Mutating a minibinder against Lacticaseibacillus dihydrofolate reductase

A histidine, able both to hydrogen bond and to stack against other side chains, sat on a loop in the middle of this site on Lacticaseibacillus dihydrofolate reductase. The binder was a helical protein of 82 residues. All structures and binding outcomes here were computed, and none was measured.

Target sequence: MVTFLWAQDQAGTIGQAGHLPWHLPDDLKFFKATTLGQLMLVGRTTYEGLPQRPLPGRTNLVLTRRHDYAAPGAVMVHSVADALTYATMHPGSELIVTGGAQVFTAFMPVVQTLLVTRIAGQFAGDVTMPPVPWVEFKRVSAKAVSGPTPELAHVFEKWERQTPVTLSLAEQ

Starting binder: MKIEEFLEWFKKEYPEIDQDLVRKLVEFYIEHKKGGSFSLAFMLAYLYKKLGRKPTPEEIVEESDFYLDEEEKKKLLEYLNQ

Predicted complex (target, then binder):
């Protein structure tokens, strides 16, 4: 099962590799809790911006077309198919796609679950979430959280694809 | 974005924050980490808004848990108390 995990502002800003234009402790805590023990899939540029590489306590899968790129302690994958094959070999773990934008685009056809944090304000950034086909999903939960200011108020939302996606390569 | 361009932009957006402290945090993070250079500046802005005052070195270090390990947090506390 493929899950997207991201936070965005009012305009769809998701940040860029190396930083978010906000600090949101509840979202950082949610990110850690969601990815611990799982397969965390991230693009190379986003990986290079992480405060620790790899992030401990979870399998870091790094997606890049560059075969000469090395990420010690991470699992290198070079395609959506490579990542899905790897996830098939780890059926007790969820494949959680955490960005960036090109990686979200690549996995959009196969994602089952969307975990989005919607931040009320608008922040400066140069990367936005690619178009999500929201009509194909149903929101199954929403939890609003206040922040120290109105612009940092946020909602944790979970969405499920209404027509289940079959991901197992062994079930062909 | 270069450090000086970021600091100039940050000063305009968050004029109430001690800009010498912002520079210290950005420079500390760059020295001890790779990538994510400006994360501690946005963390500081969060703390100012949450507390309604300038945070203490201890409060800054406690909030930095998502960005720094225990050794780095100890070094940051020492640096901020200079």

The histidine was the target's H23. In the starting model, the binder's third helix lay along the target's P21 to P25 and reached P148, E151 and L152. Its fourth helix met the target's H23, L28 and K29, and one of its loops ran past the target's P51 and R53. Each variant carried one mutation and was compared with the baseline, the best design up to that point.

1. With E to N at position 63, interaction with the target was predicted to be disfavoured. The binder's E63, on the fourth helix, had hydrogen bonded to the target's H23 and rested against it. The variant could not be placed on the target with confidence. Asparagine can hydrogen bond too, but it is shorter and neutral, so reach or charge may have mattered. The baseline stood.

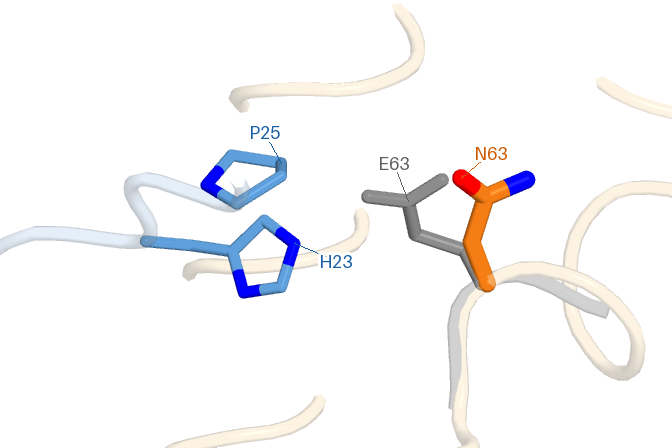
E to N at position 63 near target H23 and P25, laid onto the earlier pose, with the old side chain gray, the new one orange and target residues blue. Each close-up shows one of several predicted models, with close polar atoms joined by dashes; a bond that most other predictions lack is treated as absent in the text.

2. The modelled grip of the variant with Y to N at position 67 loosened, and the mutation was dropped. The binder's Y67, a turn beyond E63, had offered the target's H23 both a hydrogen bond and a packing surface. No reliable complex emerged with asparagine, which probably could not span the same distance or stand in for the ring.

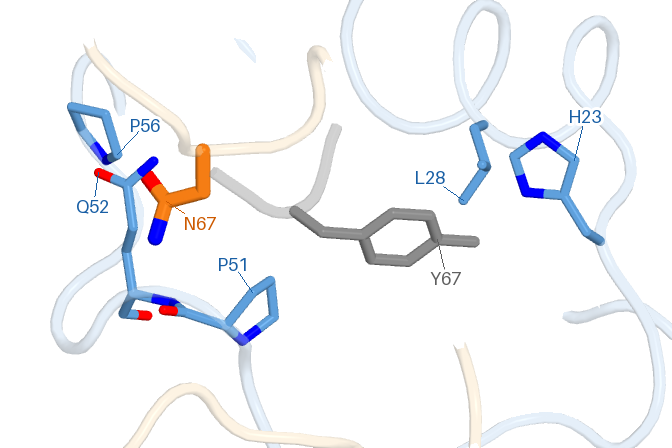
Y to N at position 67, laid onto the earlier pose, near target H23, L28 and P51.

3. Were the binder to take on S to A at position 39, the predicted result would be essentially no change in binding. The binder's S39, on the third helix, had only grazed the target's H19, and alanine made no lasting contact. The hydroxyl apparently contributed little. The baseline kept its serine.

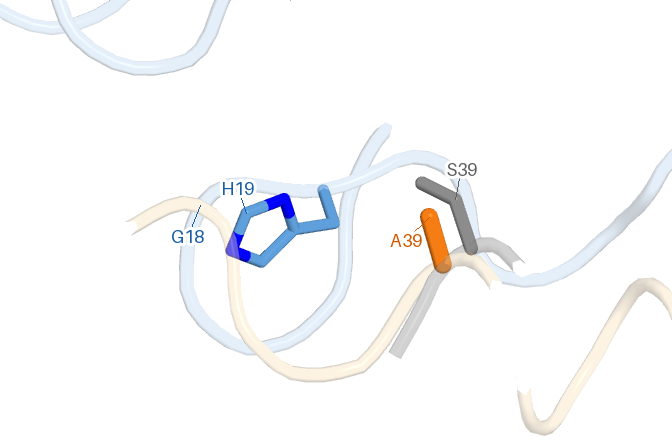
S to A at position 39, with target G18 and H19.

4. Introducing G to D at position 36 gave looser predicted binding. The binder's G36 lay in a loop that brushed the target's H19, and the variant had no trustworthy pose. Glycine allows close approach and backbone angles that other residues resist, and aspartate may have denied the loop either one. Glycine stayed.

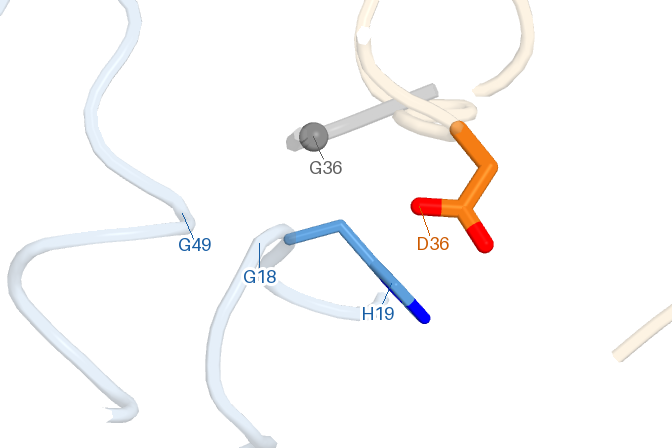
G to D at position 36, laid onto the earlier pose, near target G18, H19 and G49.

5. K to E at position 49 probably impaired binding, according to the prediction. The binder's K49, on the third helix, had formed a salt bridge with the target's E151. Reversing the charge would set one carboxylate against another, a likely reason why the variant's placement became uncertain. It was not kept.

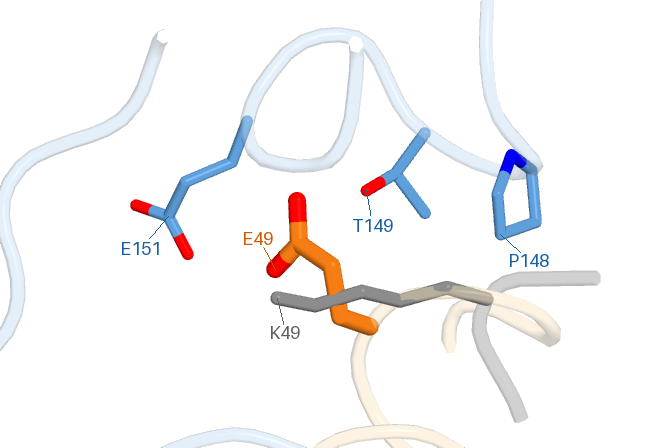
K to E at position 49, with target P148, T149 and E151.

6. With F to N at position 66, the computed interaction was disfavoured, leaving the baseline unchanged. The binder's F66, on the fourth helix, had leaned on the target's helical residues L28 and K29. The variant found no dependable pose. Leucine and the carbon stem of lysine offer a greasy surface, which a small amide presumably covered poorly.

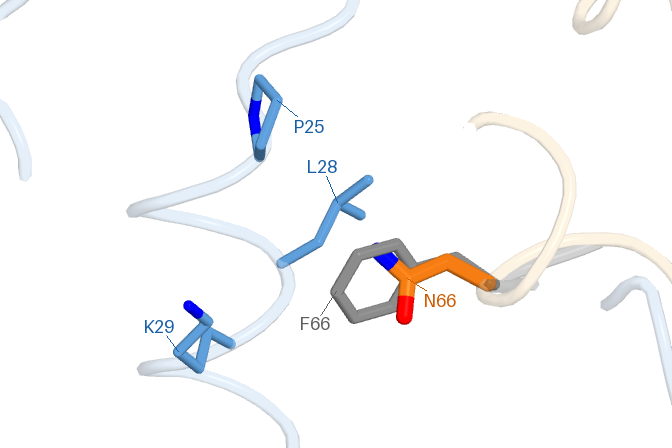
F to N at position 66, laid onto the earlier pose, near target P25, L28 and K29.

7. The predicted grip of the variant with M to T at position 43 loosened. The binder's M43 had reached from the third helix to lie against the target's H23, and with threonine the complex was no longer modelled confidently. Threonine is shorter and branches next to the backbone, so it may have fitted both the histidine and the helix less well. Methionine was retained.

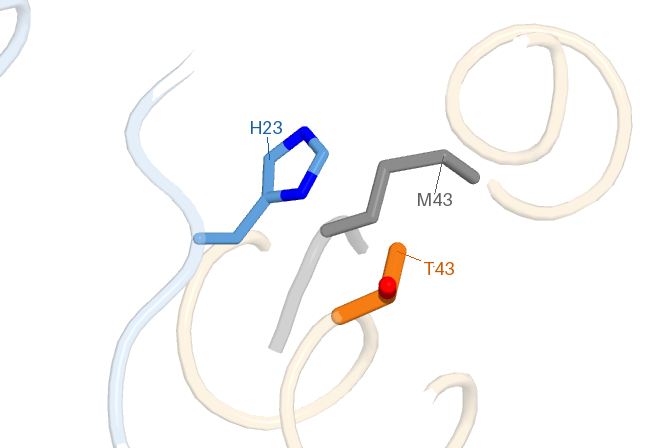
M to T at position 43, with target H23.

8. Were the binder to take on Y to W at position 67, the expected result would be a loss of binding. Tryptophan kept an aromatic surface but gave no convincing pose. It is wider than tyrosine and lacks the hydroxyl at the tip, so aromatic character alone seemed insufficient beside the target's H23. The baseline held.

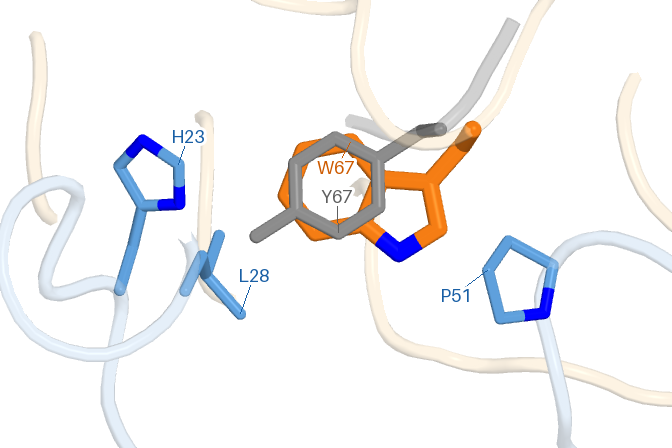
Y to W at position 67, with target H23, L28 and P51.

9. Introducing Y to A at position 29 gave tighter predicted binding. The binder's Y29, on the second helix, had made only glancing contact with the target's P51, and alanine made none that persisted. New hydrogen bonds appeared nearby: the binder's G36 paired backbone to backbone with the target's G49, and the backbone of the binder's S37 bonded to the target's H19. Removing the ring may have let this loop settle closer. The variant became the baseline.

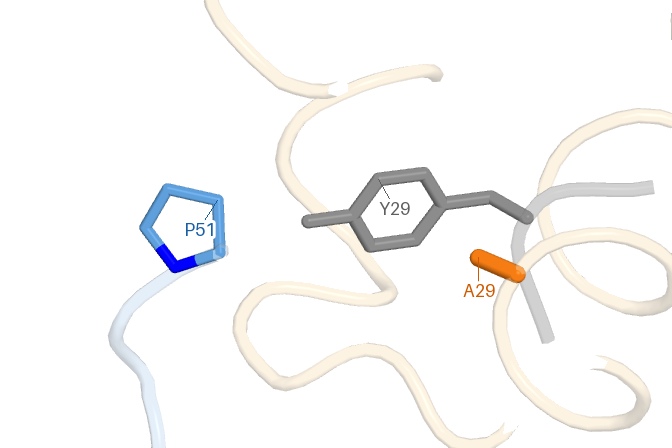
Y to A at position 29, with target P51.

10. E to A at position 63 probably impaired binding severely, by the computed comparison, and was discarded. Alanine could not supply the glutamate's hydrogen bond to the target's H23, and no credible pose remained. Together with the asparagine variant, this suggested a need for a long side chain with an acceptor at its end, although length and charge were not separated.

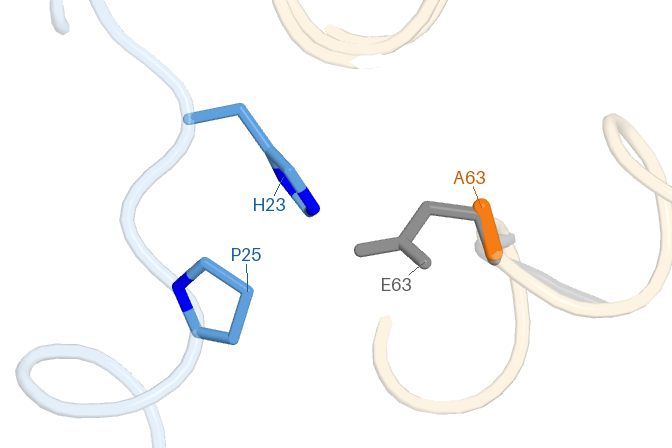
E to A at position 63, laid onto the earlier pose, near target H23 and P25.

11. With K to V at position 50, interaction with the target was predicted to be strongly favoured. The binder's K50, on the third helix, had rested on the target's P148, and valine did the same, so the contacts did not explain the gain. A compact nonpolar group may suit a proline ring better than a flexible, charged one. Valine joined A29 in the binder as the new baseline.

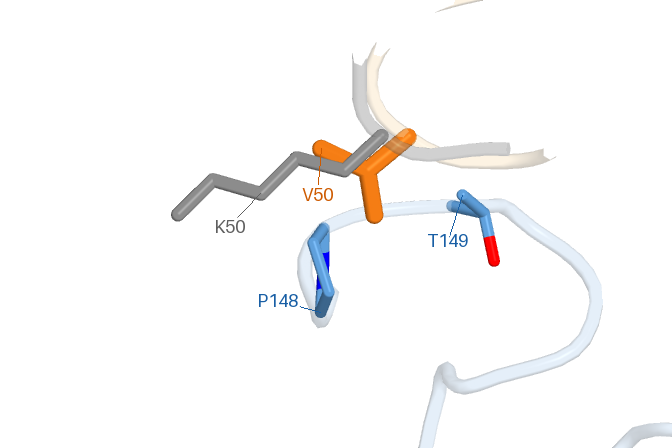
K to V at position 50, with target P148 and T149.

12. The modelled grip of the variant with S to Y at position 39 loosened sharply. Where serine had skimmed the target's H19, tyrosine pressed on H23. The binder's F42 gained the target's H19 but lost W22, and the binder's F66 lost the target's H23 and P25. The binder's K34 also gained a hydrogen bond to the target's P51 backbone. Since alanine had been tolerated, the likely problem was bulk that displaced neighbouring contacts. Serine stayed.

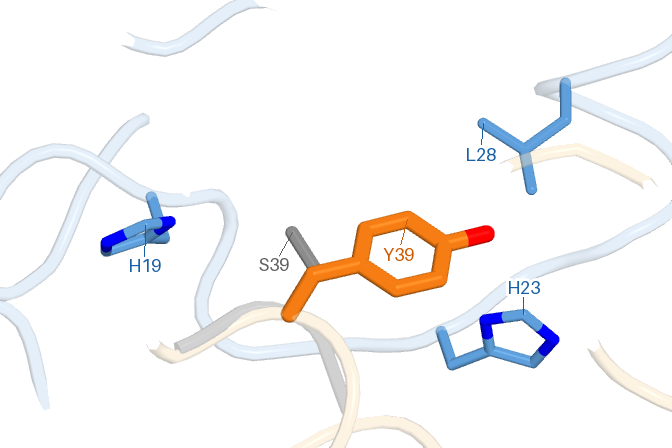
S to Y at position 39, with target H19, H23 and L28.

13. Were the binder to take on Y to R at position 67, the predicted result would be a large loss of binding. In this baseline, the binder's Y67 hydrogen bonded to the target's H23 and lay against both H23 and P51. Arginine, though long and able to donate hydrogen bonds, yielded no reliable pose and was set aside. The variants here together pointed to tyrosine's particular pairing of ring and hydroxyl.

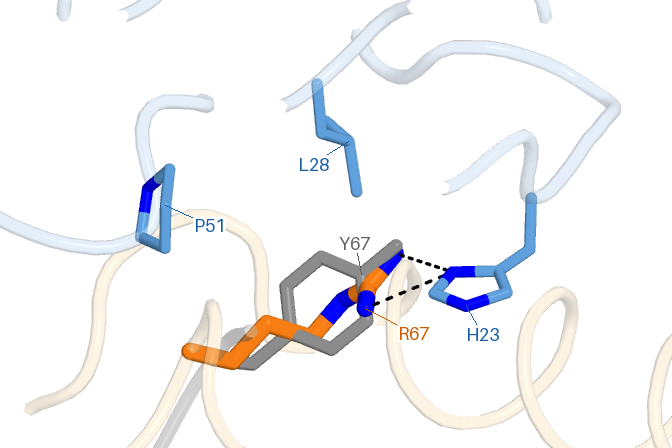
Y to R at position 67, with target H23, L28 and P51.

14. Introducing F to W at position 66 gave much looser predicted binding. The binder's F66 now spanned the target's H23, P25, L28 and K29, whereas tryptophan kept only H23 and L28. The binder's Y67 lost its hydrogen bond and packing with the target's H23, and the binder's F42 came off the target's W22, although the binder's K34 bonded to the target's P51 backbone. The larger ring seemed to unseat its neighbours. The baseline was unchanged.

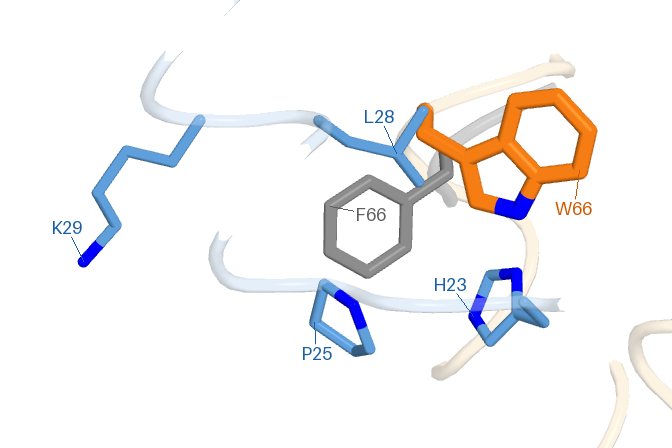
F to W at position 66, with target H23, P25, L28 and K29.

15. F to Y at position 6 probably impaired binding, as modelled, and was not carried forward. The binder's F6, on the first helix, had hardly reached the target's A17, while tyrosine lay against Q16 and A17. The binder's K33 and K34 gained hydrogen bonds to the target's R53 and P51, respectively. However, the binder's M1 and F38 lost the target's A17, and the binder's E13 lost the target's A124. The added hydroxyl may have shifted this edge of the interface.

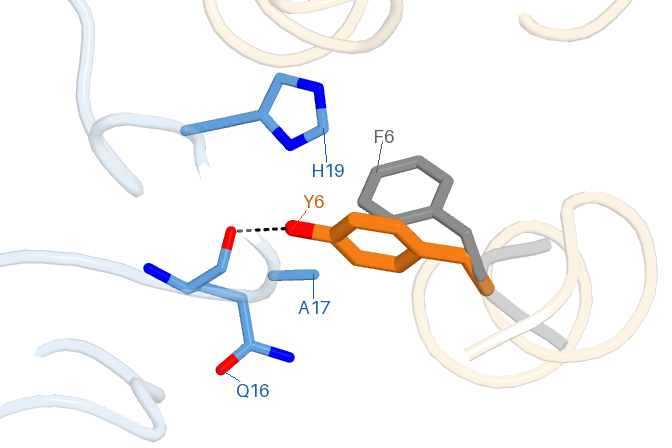
F to Y at position 6, with target Q16, A17 and H19.

16. With M to I at position 43, the computed interaction was strongly disfavoured. Isoleucine still touched the target's H23, and the binder's K34 gained a hydrogen bond to the target's P51 backbone. But the binder's F42 lost the target's W22, and the binder's F66 lost the target's H23 and P25. Isoleucine shares threonine's early branch, suggesting that methionine's slender, flexible shape mattered beyond its hydrophobicity. Methionine remained.

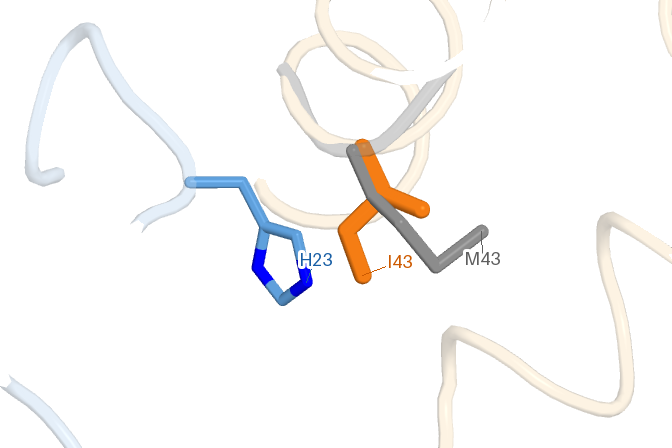
M to I at position 43, with target H23.

17. The predicted grip of the variant with K to A at position 33 tightened. The binder's loop residue K33 had lain against the target's P51 and hydrogen bonded to its backbone, while alanine made no stable contact. Instead, the binder's G35 paired backbone to backbone with P51, and the bond from the binder's S37 to the target's H19 disappeared. Trading a mobile lysine's bond for a main-chain one may have seated the loop better. This became the baseline.

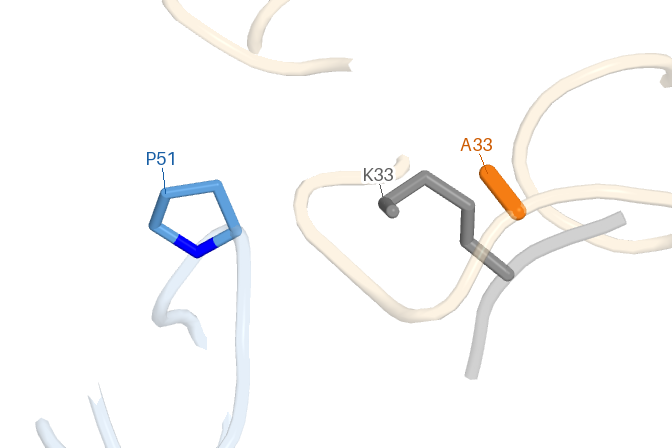
K to A at position 33, with target P51.

18. Were the binder to take on F to D at position 66, the expected result would be a heavy loss of binding. Phenylalanine had covered the target's H23, P25, L28 and K29, and aspartate left no dependable pose. Any attraction to that lysine apparently could not repay placing a charge on a largely nonpolar patch. The baseline stood.

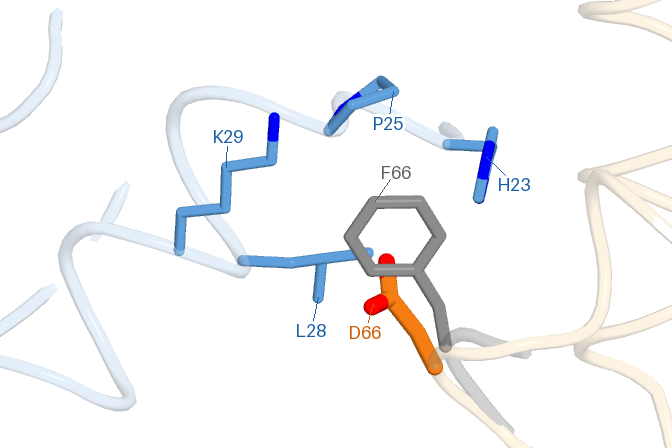
F to D at position 66, laid onto the earlier pose, near target H23, P25, L28 and K29.

The best design combined Y to A at position 29, K to A at position 33 and K to V at position 50. Its interface was modelled with confidence, and its predicted binding was far better than that of the start.

Final binder: MKIEEFLEWFKKEYPEIDQDLVRKLVEFAIEHAKGGSFSLAFMLAYLYKVLGRKPTPEEIVEESDFYLDEEEKKKLLEYLNQ

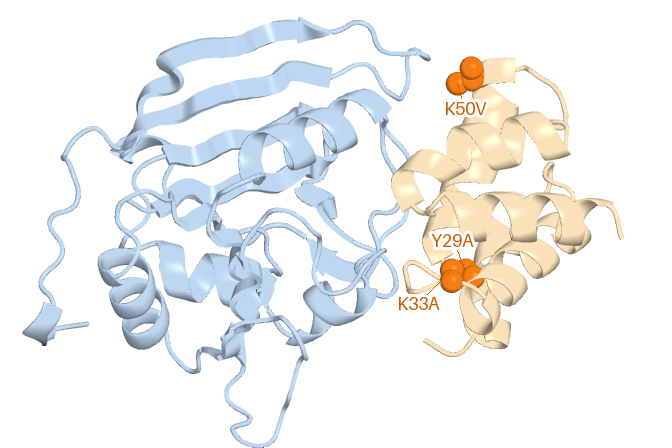
The final complex, with the target pale blue, the binder pale orange and the side chains that differ from the start as orange spheres.

The predictions favoured a closely fitted shell around the target's H23: a long hydrogen-bond acceptor at binder position 63 (glutamate), a ring with a hydroxyl at 67 (tyrosine) and an unbranched nonpolar chain at 43 (methionine). Phenylalanine at binder position 66 best suited the target's P25, L28 and K29. Farther out, they favoured lysine at binder position 49 opposite the target's E151, and valine at binder position 50 against the target's P148. The binder's W9, F38, F42 and Y46 also made contacts but were never varied.

Near the target's L50 and P51, the predictions favoured alanine at binder positions 29 and 33 and glycine at 36, apparently letting the loop bond through its backbone. They argued against shortening the side chains around the target's H23, and against placing acids at binder positions 36, 49 or 66. They also disfavoured added bulk at binder positions 6, 39, 66 or 67, even where the larger residue made a new contact of its own.